# Designing a minibinder against endoribonuclease HigB

The target is endoribonuclease HigB from Cyanophyceae.

Target sequence: MIQTFKSKALQNLFRENFNKGVPANLEKKIRIRLEVIDSALIVDDIRLPGYDLHELKGDRKGTWSIKVSGTWRITFKFEDGDAYDVNLEDYH

Starting binder sequence: SPEARRALVELLRRETGDSERAIQQLADVLAPSLPELVAASGGDPEEVTRAMIEEVREKLRKSGAPAVFVAAEILNRAEEAAQ

Folding the sequences together gives this model.
């Protein structure tokens, strides 16, 4: 289950069903991905086609990333069926 | 719309026979994108919805996967086809 968010915008979207600060063209894709993260028991459950699930390297080791669209990603930490620090990032 | 979501919940309840929790998760994932799925198919809304429900039933039966993963896969495939 998702325990914490780093992004207030994602927290509002998921907890309150209210979009403030999430790009409108990404909203539906982000909502689906948050539901998948919330329901996952192991991190490999999130390895859906097109998600490009991978662990980040270096200073960000222990953080996972999935693709939303283009350069946009959702990042999170995952431990024992729970997700933490769920964030929305734009990678260039 | 709330009305469209409620109608989808009722249909999923009837056709899949899954738990209420799984049905609510399916509806949360599928309802926002259902209008676009119908438009992309070019088909009759009822036929498109029925085909989607049948695919959900088949994938749940095969994999035993949580319902939300089945719904996410369906929507991801439909989006790829609409490109």
């Amino acid at each position: 289950m998702i325990q914490t968010f780093k992004s207030k915008a994602l927290q509002n979207l998921f907890r309150e069903n209210f979009n403030k600060g999430v790009p409108a063209n990404l909203e539906k894709k982000i909502r689906i991905r948050l539901e998948v993260i919330d329901s996952a028991l192991i991190v490999d459950d999130i390895r859906l086609p097109g998600y490009d699930l991978h662990e980040l390297k270096g200073d960000r080791k222990g953080t996972w990333s999935i693709k939303v669209s283009g350069t946009w990603r959702i990042t999170f930490k995952f431990e024992d069926g729970d997700a933490y620090d769920v964030n929305l990032e734009d990678y260039h | 719309s709330p009305e469209a979501r409620r109608a989808l919940v009722e249909l999923l309840r009837r056709e899949t026979g899954d738990s209420e929790r799984a049905i609510q998760q399916l509806a949360d994932v599928l309802a926002p994108s259902l209008p676009e799925l119908v438009a992309a198919s070019g088909g009759d809304p009822e036929e498109v919805t029925r085909a989607m429900i049948e695919e959900v039933r088949e994938k749940l039966r095969k994999s035993g996967a949580p319902a939300v993963f089945v719904a996410a896969e369906i929507l991801n495939r439909a989006e790829e086809a609409a490109q």

Every structure and binding outcome described here is predicted by computation rather than measured.

## Binder helices 2 and 4

What does V29->I/F69->E, with a mutation in each of helices 2 and 4, do to the starting binder? Predicted affinity decreases. Neither design can be placed reliably on the target, so contacts cannot explain the result. The starting design remains the parent, the best design so far, from which the next variant is made.

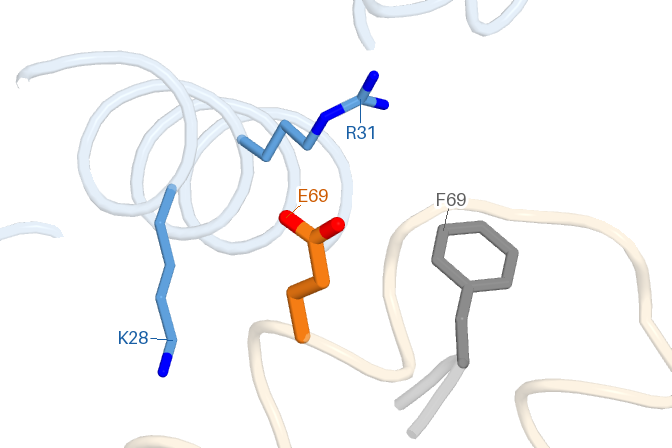
F69->E near target K28 and R31, with the old binder overlaid on the new pose, the old side chain gray, the new one orange and target residues blue. Throughout, dashed lines are the polar contacts of just the one model drawn; the text follows the consensus of the predictions, so the two can differ.

How does Q25->F/P32->D, both in helix 2, compare? It comes out far ahead in the prediction and becomes the parent. The binder now has a well-defined pose: its F25 rests against target R31, I32 and E35, and its D32 forms a salt bridge with target K28. Removing a proline may also steady the helix, but this variant cannot divide the credit between the mutations.

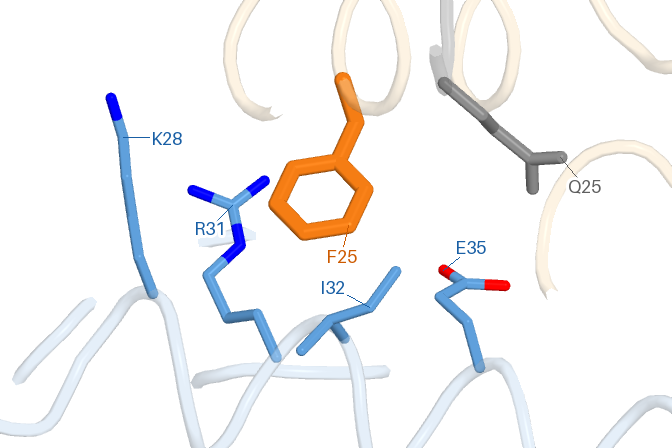
Q25->F beside target K28, R31, I32 and E35, with the old binder overlaid on the new pose.

## Helix 4 along the target helix

What happens with V68->I/E79->V in helix 4? Predicted affinity falls sharply. Binder I68 keeps valine's contacts with target E35 and V36 and also reaches I32, while V79 loses the contact that glutamate makes with target K29. Crowding at 68 or the missing acid at 79 could be responsible.

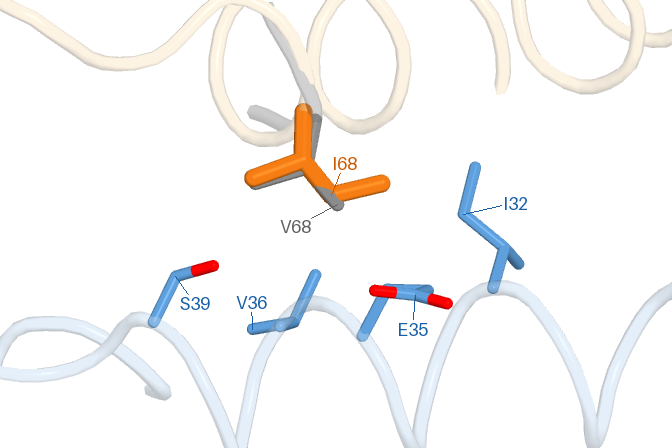
V68->I with target I32, E35, V36 and S39.

And E79->M by itself? The predicted effect is negative. Methionine lies against target K29 just as glutamate does, which suggests that touching this lysine is only part of the job and that an opposite charge helps.

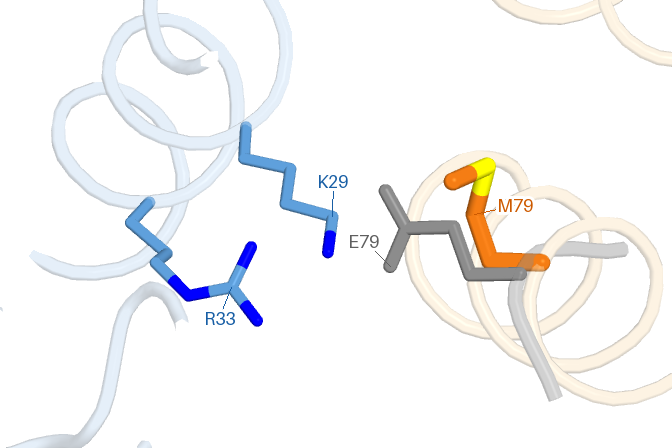
E79->M with target K29 and R33.

Does V68->H suit this part of helix 4? It is expected to reduce affinity. Histidine still meets target E35 and V36 and adds packing and a hydrogen bond with S39. Elsewhere, binder L75 reaches target K29, while binder F25 loses target E35. The new bond apparently does not repay the cost of fitting a larger, more polar residue.

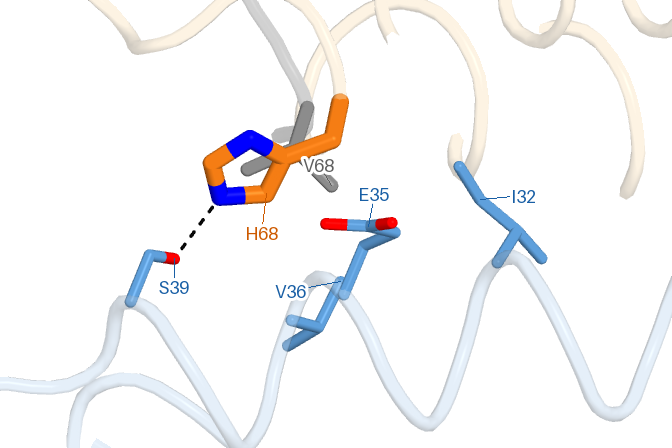
V68->H among target I32, E35, V36 and S39.

## The surface around target I32

Would a larger ring in helix 2, F25->W, change things? The variant comes out behind in the prediction. Tryptophan touches the same target residues as phenylalanine, R31, I32 and E35, so the contacts offer no clear cause. Its extra bulk may simply fit less well.

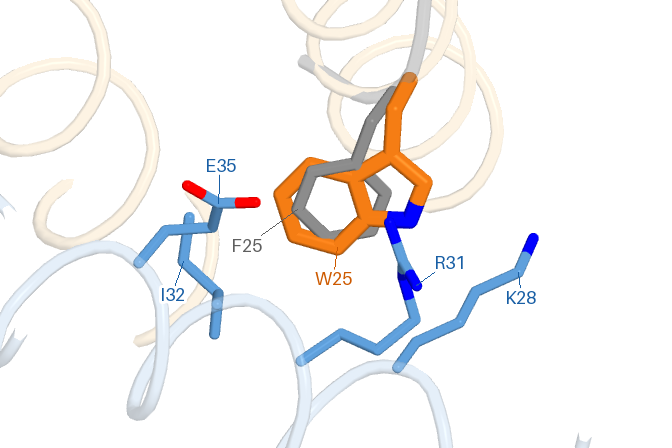
F25->W with target K28, R31, I32 and E35.

What about L75->M in helix 4? Predicted affinity rises, and this variant becomes the parent. Leucine packs only against target I32, whereas methionine also reaches K28 and K29. Its flexible, unbranched chain probably suits the nonpolar stems of those lysines, and the gain comes despite binder F25 losing contact with target E35.

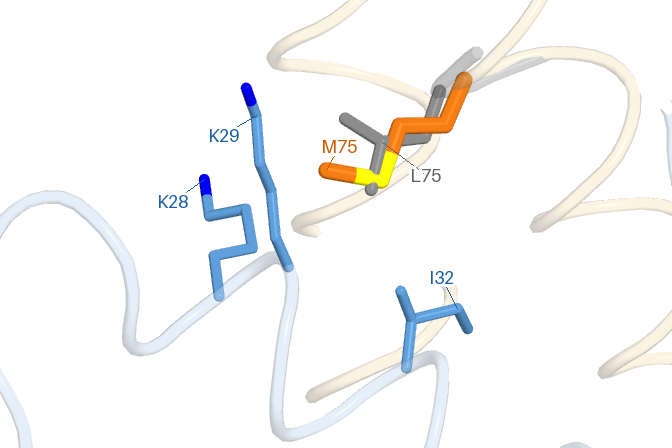
L75->M with target K28, K29 and I32.

How does L26->R/E73->D, spanning helices 2 and 4, fare? Its predicted effect is negative. Binder L26 only grazes target I32, while R26 forms a salt bridge with target E35. Binder position 73 trades a faint contact with target L48 for one with P49. Binder F25 gains target K28 and E35, but binder M75 loses target I32. Neither mutation can be singled out, but a new salt bridge evidently does not guarantee improvement.

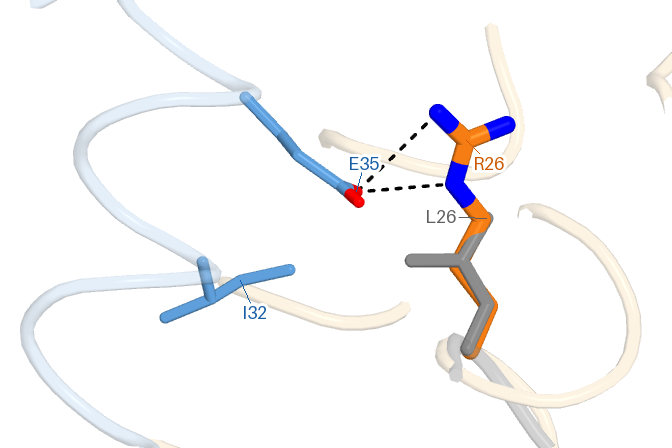
L26->R with target I32 and E35.

## Binder position 25 and the nearby packing

What if position 25 shrinks while 68 grows, in F25->V/V68->L? Predicted affinity decreases greatly. Binder V25 gives up the ring's packing against target R31 and I32 and merely brushes I32 and E35, while binder L68 keeps target E35 but loses V36. Binder R21, D32 and A72 gain packing, yet V29 and F69 part from target K28 and S39, and binder N76 loses its hydrogen bond to the backbone of target P49. Together, the mutations seem to shift the whole interface.

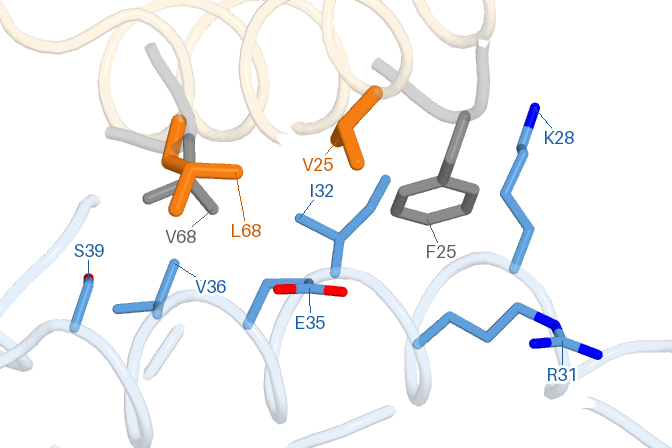
F25->V/V68->L with target K28, R31, I32, E35, V36 and S39.

What does restoring the starting residue, F25->Q, reveal? Predicted affinity falls. Glutamine stays against target R31 but no longer covers I32. This mutation isolates the value of phenylalanine and suggests that it lies in covering that hydrophobic side chain.

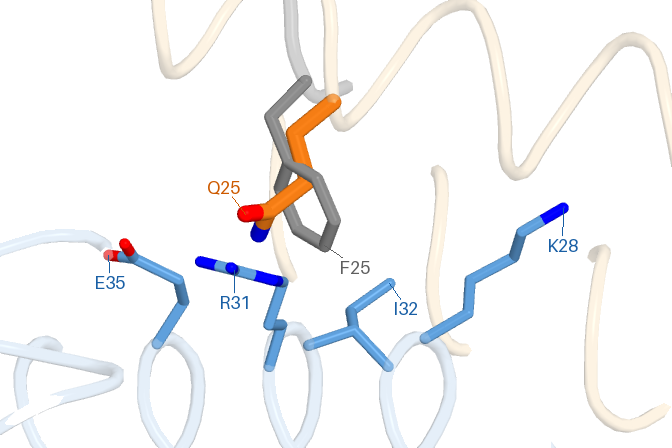
F25->Q beside target K28, R31, I32 and E35.

Could an acid serve here, as in F25->E? This comes out behind the parent in the prediction. Glutamate touches target R31 without forming a salt bridge, loses I32 and sits near the negative charge of target E35. Lost hydrophobic packing and repulsion are both plausible costs.

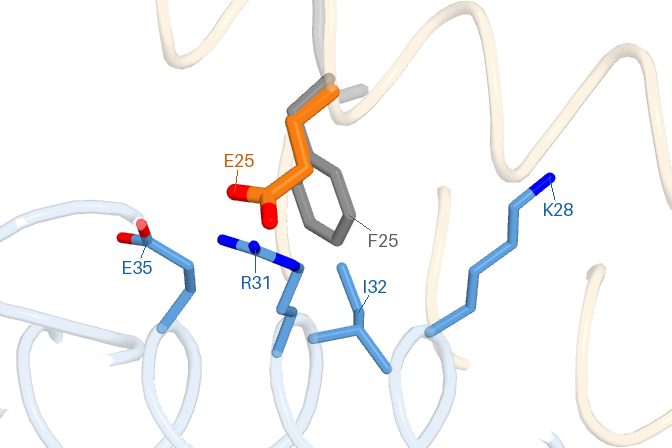
F25->E with target K28, R31, I32 and E35.

How much does an added hydroxyl matter, in F25->Y? The predicted effect is strongly negative. Tyrosine retains target R31 and I32 and hydrogen-bonds to the I32 backbone, while binder V29 loses target K28. Accommodating the hydroxyl may displace helix 2, although the contacts hardly explain so large a penalty.

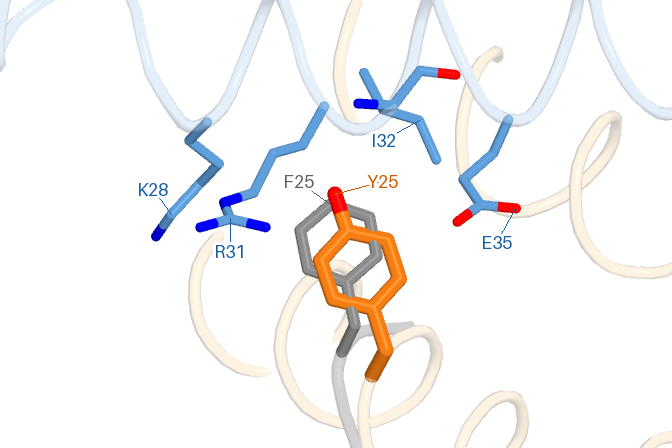
F25->Y among target K28, R31, I32 and E35.

## Helix 4 between the target helix and loop

What follows from making helix 4 more hydrophobic with E73->I? The variant comes out far behind in the prediction. Binder E73 only skims target L48, yet with isoleucine there the binder has no dependable pose. So faint a contact does not explain this, and the glutamate may matter through its charge or its effect on the binder's own structure.

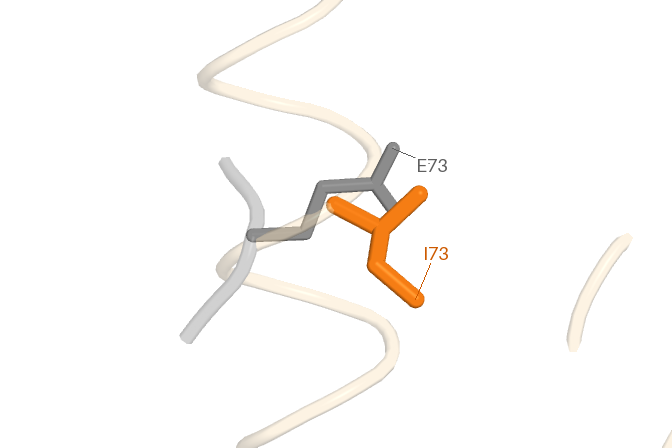
E73->I, with the variant overlaid on the parent's pose.

Is there room for V68->W? It is expected to reduce affinity substantially. Tryptophan meets target E35 and V36, as valine does, and finds no new partner. Every variant with a larger residue here trails its parent, which points to limited space, though the isoleucine and leucine variants also carry another mutation.

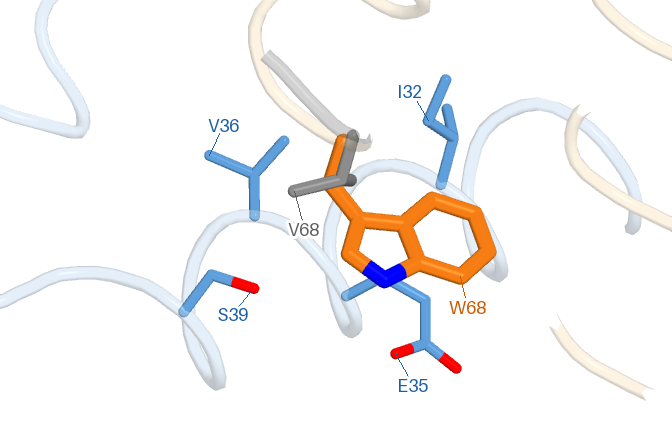
V68->W with target I32, E35, V36 and S39.

What about A72->Y, a helical turn further along? Predicted affinity decreases. Alanine lightly touches target I32, V36, L48 and Y51, whereas tyrosine presses against I32, L48 and Y51 and hydrogen-bonds to the P49 backbone. Binder R21 and F25 also gain target F14 and E35, respectively. However, binder V29 and M75 lose target K28, and binder F69 loses target S39. The ring may win its contacts by prying others apart.

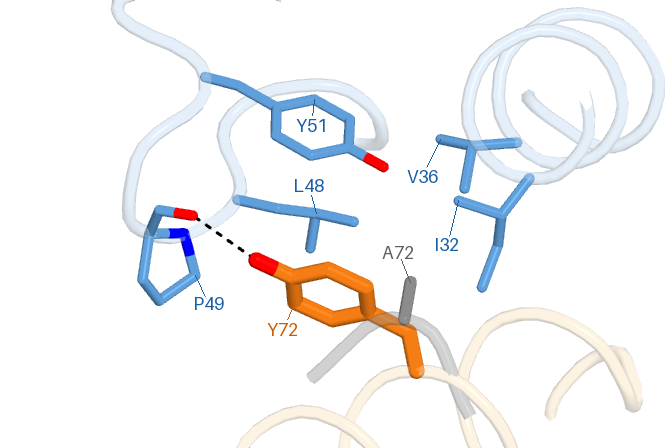
A72->Y with target I32, V36, L48, P49 and Y51.

How does helix 4 take the positive charges of A72->K/M75->R? Predicted affinity falls steeply, and the pose becomes uncertain. In the parent, A72 faces a largely hydrophobic target patch and M75 lies along target K28, K29 and I32. A buried charge or repulsion from the lysines could each do harm, but their effects are not separated here.

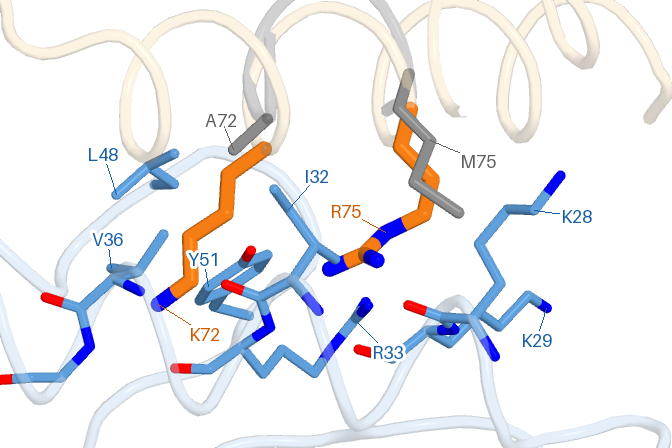
A72->K/M75->R overlaid on the parent's pose, with target residues including K28, K29, I32, V36, L48 and Y51.

## Helix 2 opposite target K28 and E35

What does a charge reversal in helix 2, D32->R, do? It is expected to reduce affinity greatly. The aspartate's salt bridge with target K28 gives way to a positive charge close to that same lysine, most likely turning attraction into repulsion.

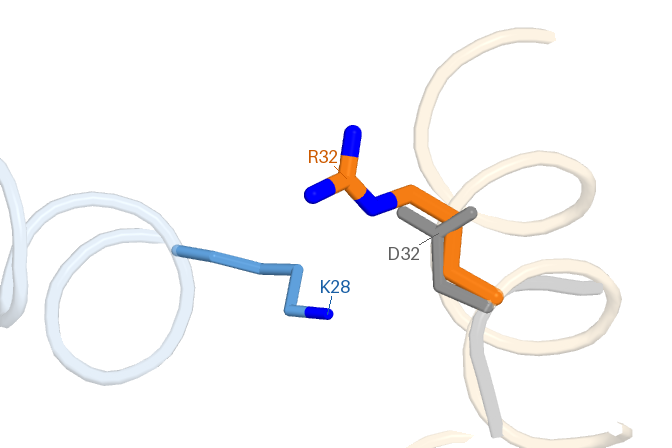
D32->R with target K28.

And A22->K, earlier in the same helix? Predicted affinity increases, making this variant the parent. Alanine has no lasting contact with the target, whereas lysine forms a salt bridge with target E35, and binder F25 regains its packing against that glutamate. Lysine seems to supply both the reach and the charge without disturbing its neighbors.

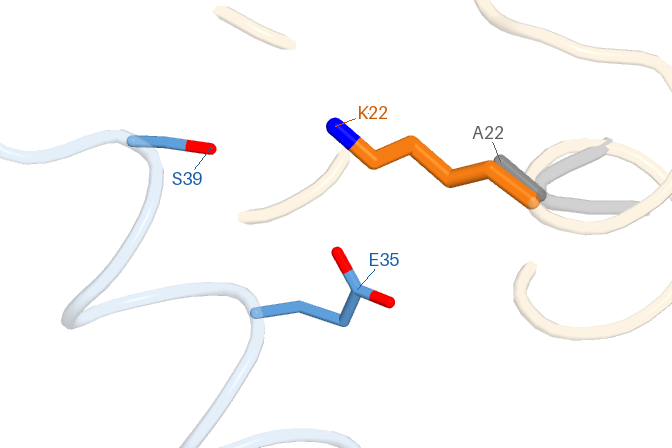
A22->K with target E35 and S39.

Can a neutral polar residue do the same job, in K22->N? The variant comes out behind in the prediction. Asparagine, shorter and uncharged, makes only glancing contact with target E35, supporting the idea that the salt bridge is what makes lysine useful.

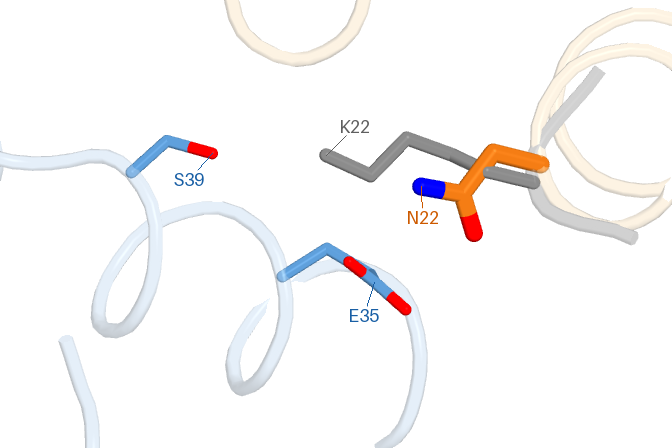
K22->N with target E35 and S39.

## The interface as a whole

The best design carries A22->K/Q25->F/P32->D/L75->M. It comes out far ahead of the start in the prediction, with a confidently modelled interface.

Final binder sequence: SPEARRALVELLRRETGDSERKIQFLADVLADSLPELVAASGGDPEEVTRAMIEEVREKLRKSGAPAVFVAAEIMNRAEEAAQ

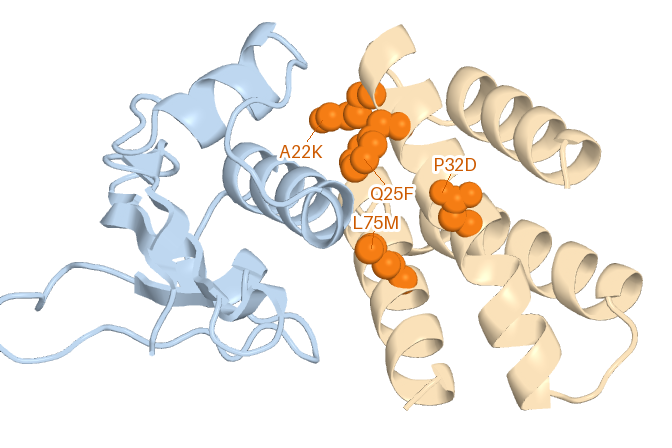
The final complex, with the target pale blue, the binder pale orange and side chains that differ from the start as orange spheres.

On binder helix 2, the predictions favor phenylalanine at 25, covering target R31, I32 and E35, flanked by complementary charges: lysine at 22 for target E35 and aspartate at 32 for target K28. Binder V29 adds packing against that same lysine.

On helix 4, they favor a compact valine at 68 against target E35 and V36, a small alanine at 72, a flexible methionine at 75 across target K28, K29 and I32, and glutamate at 79, which forms a salt bridge with target K29 in the final model. Binder F69 lies against target V36, S39, D45 and L48, and binder N76 hydrogen-bonds to the backbone of target P49, though neither is tested alone.

The predictions argue against extra bulk at binder positions 68 and 72, positive charge at 32, and replacing F25, even with another aromatic residue. They also favor keeping binder E73, however little it touches. A new hydrogen bond or salt bridge looks most useful when the existing packing stays in place.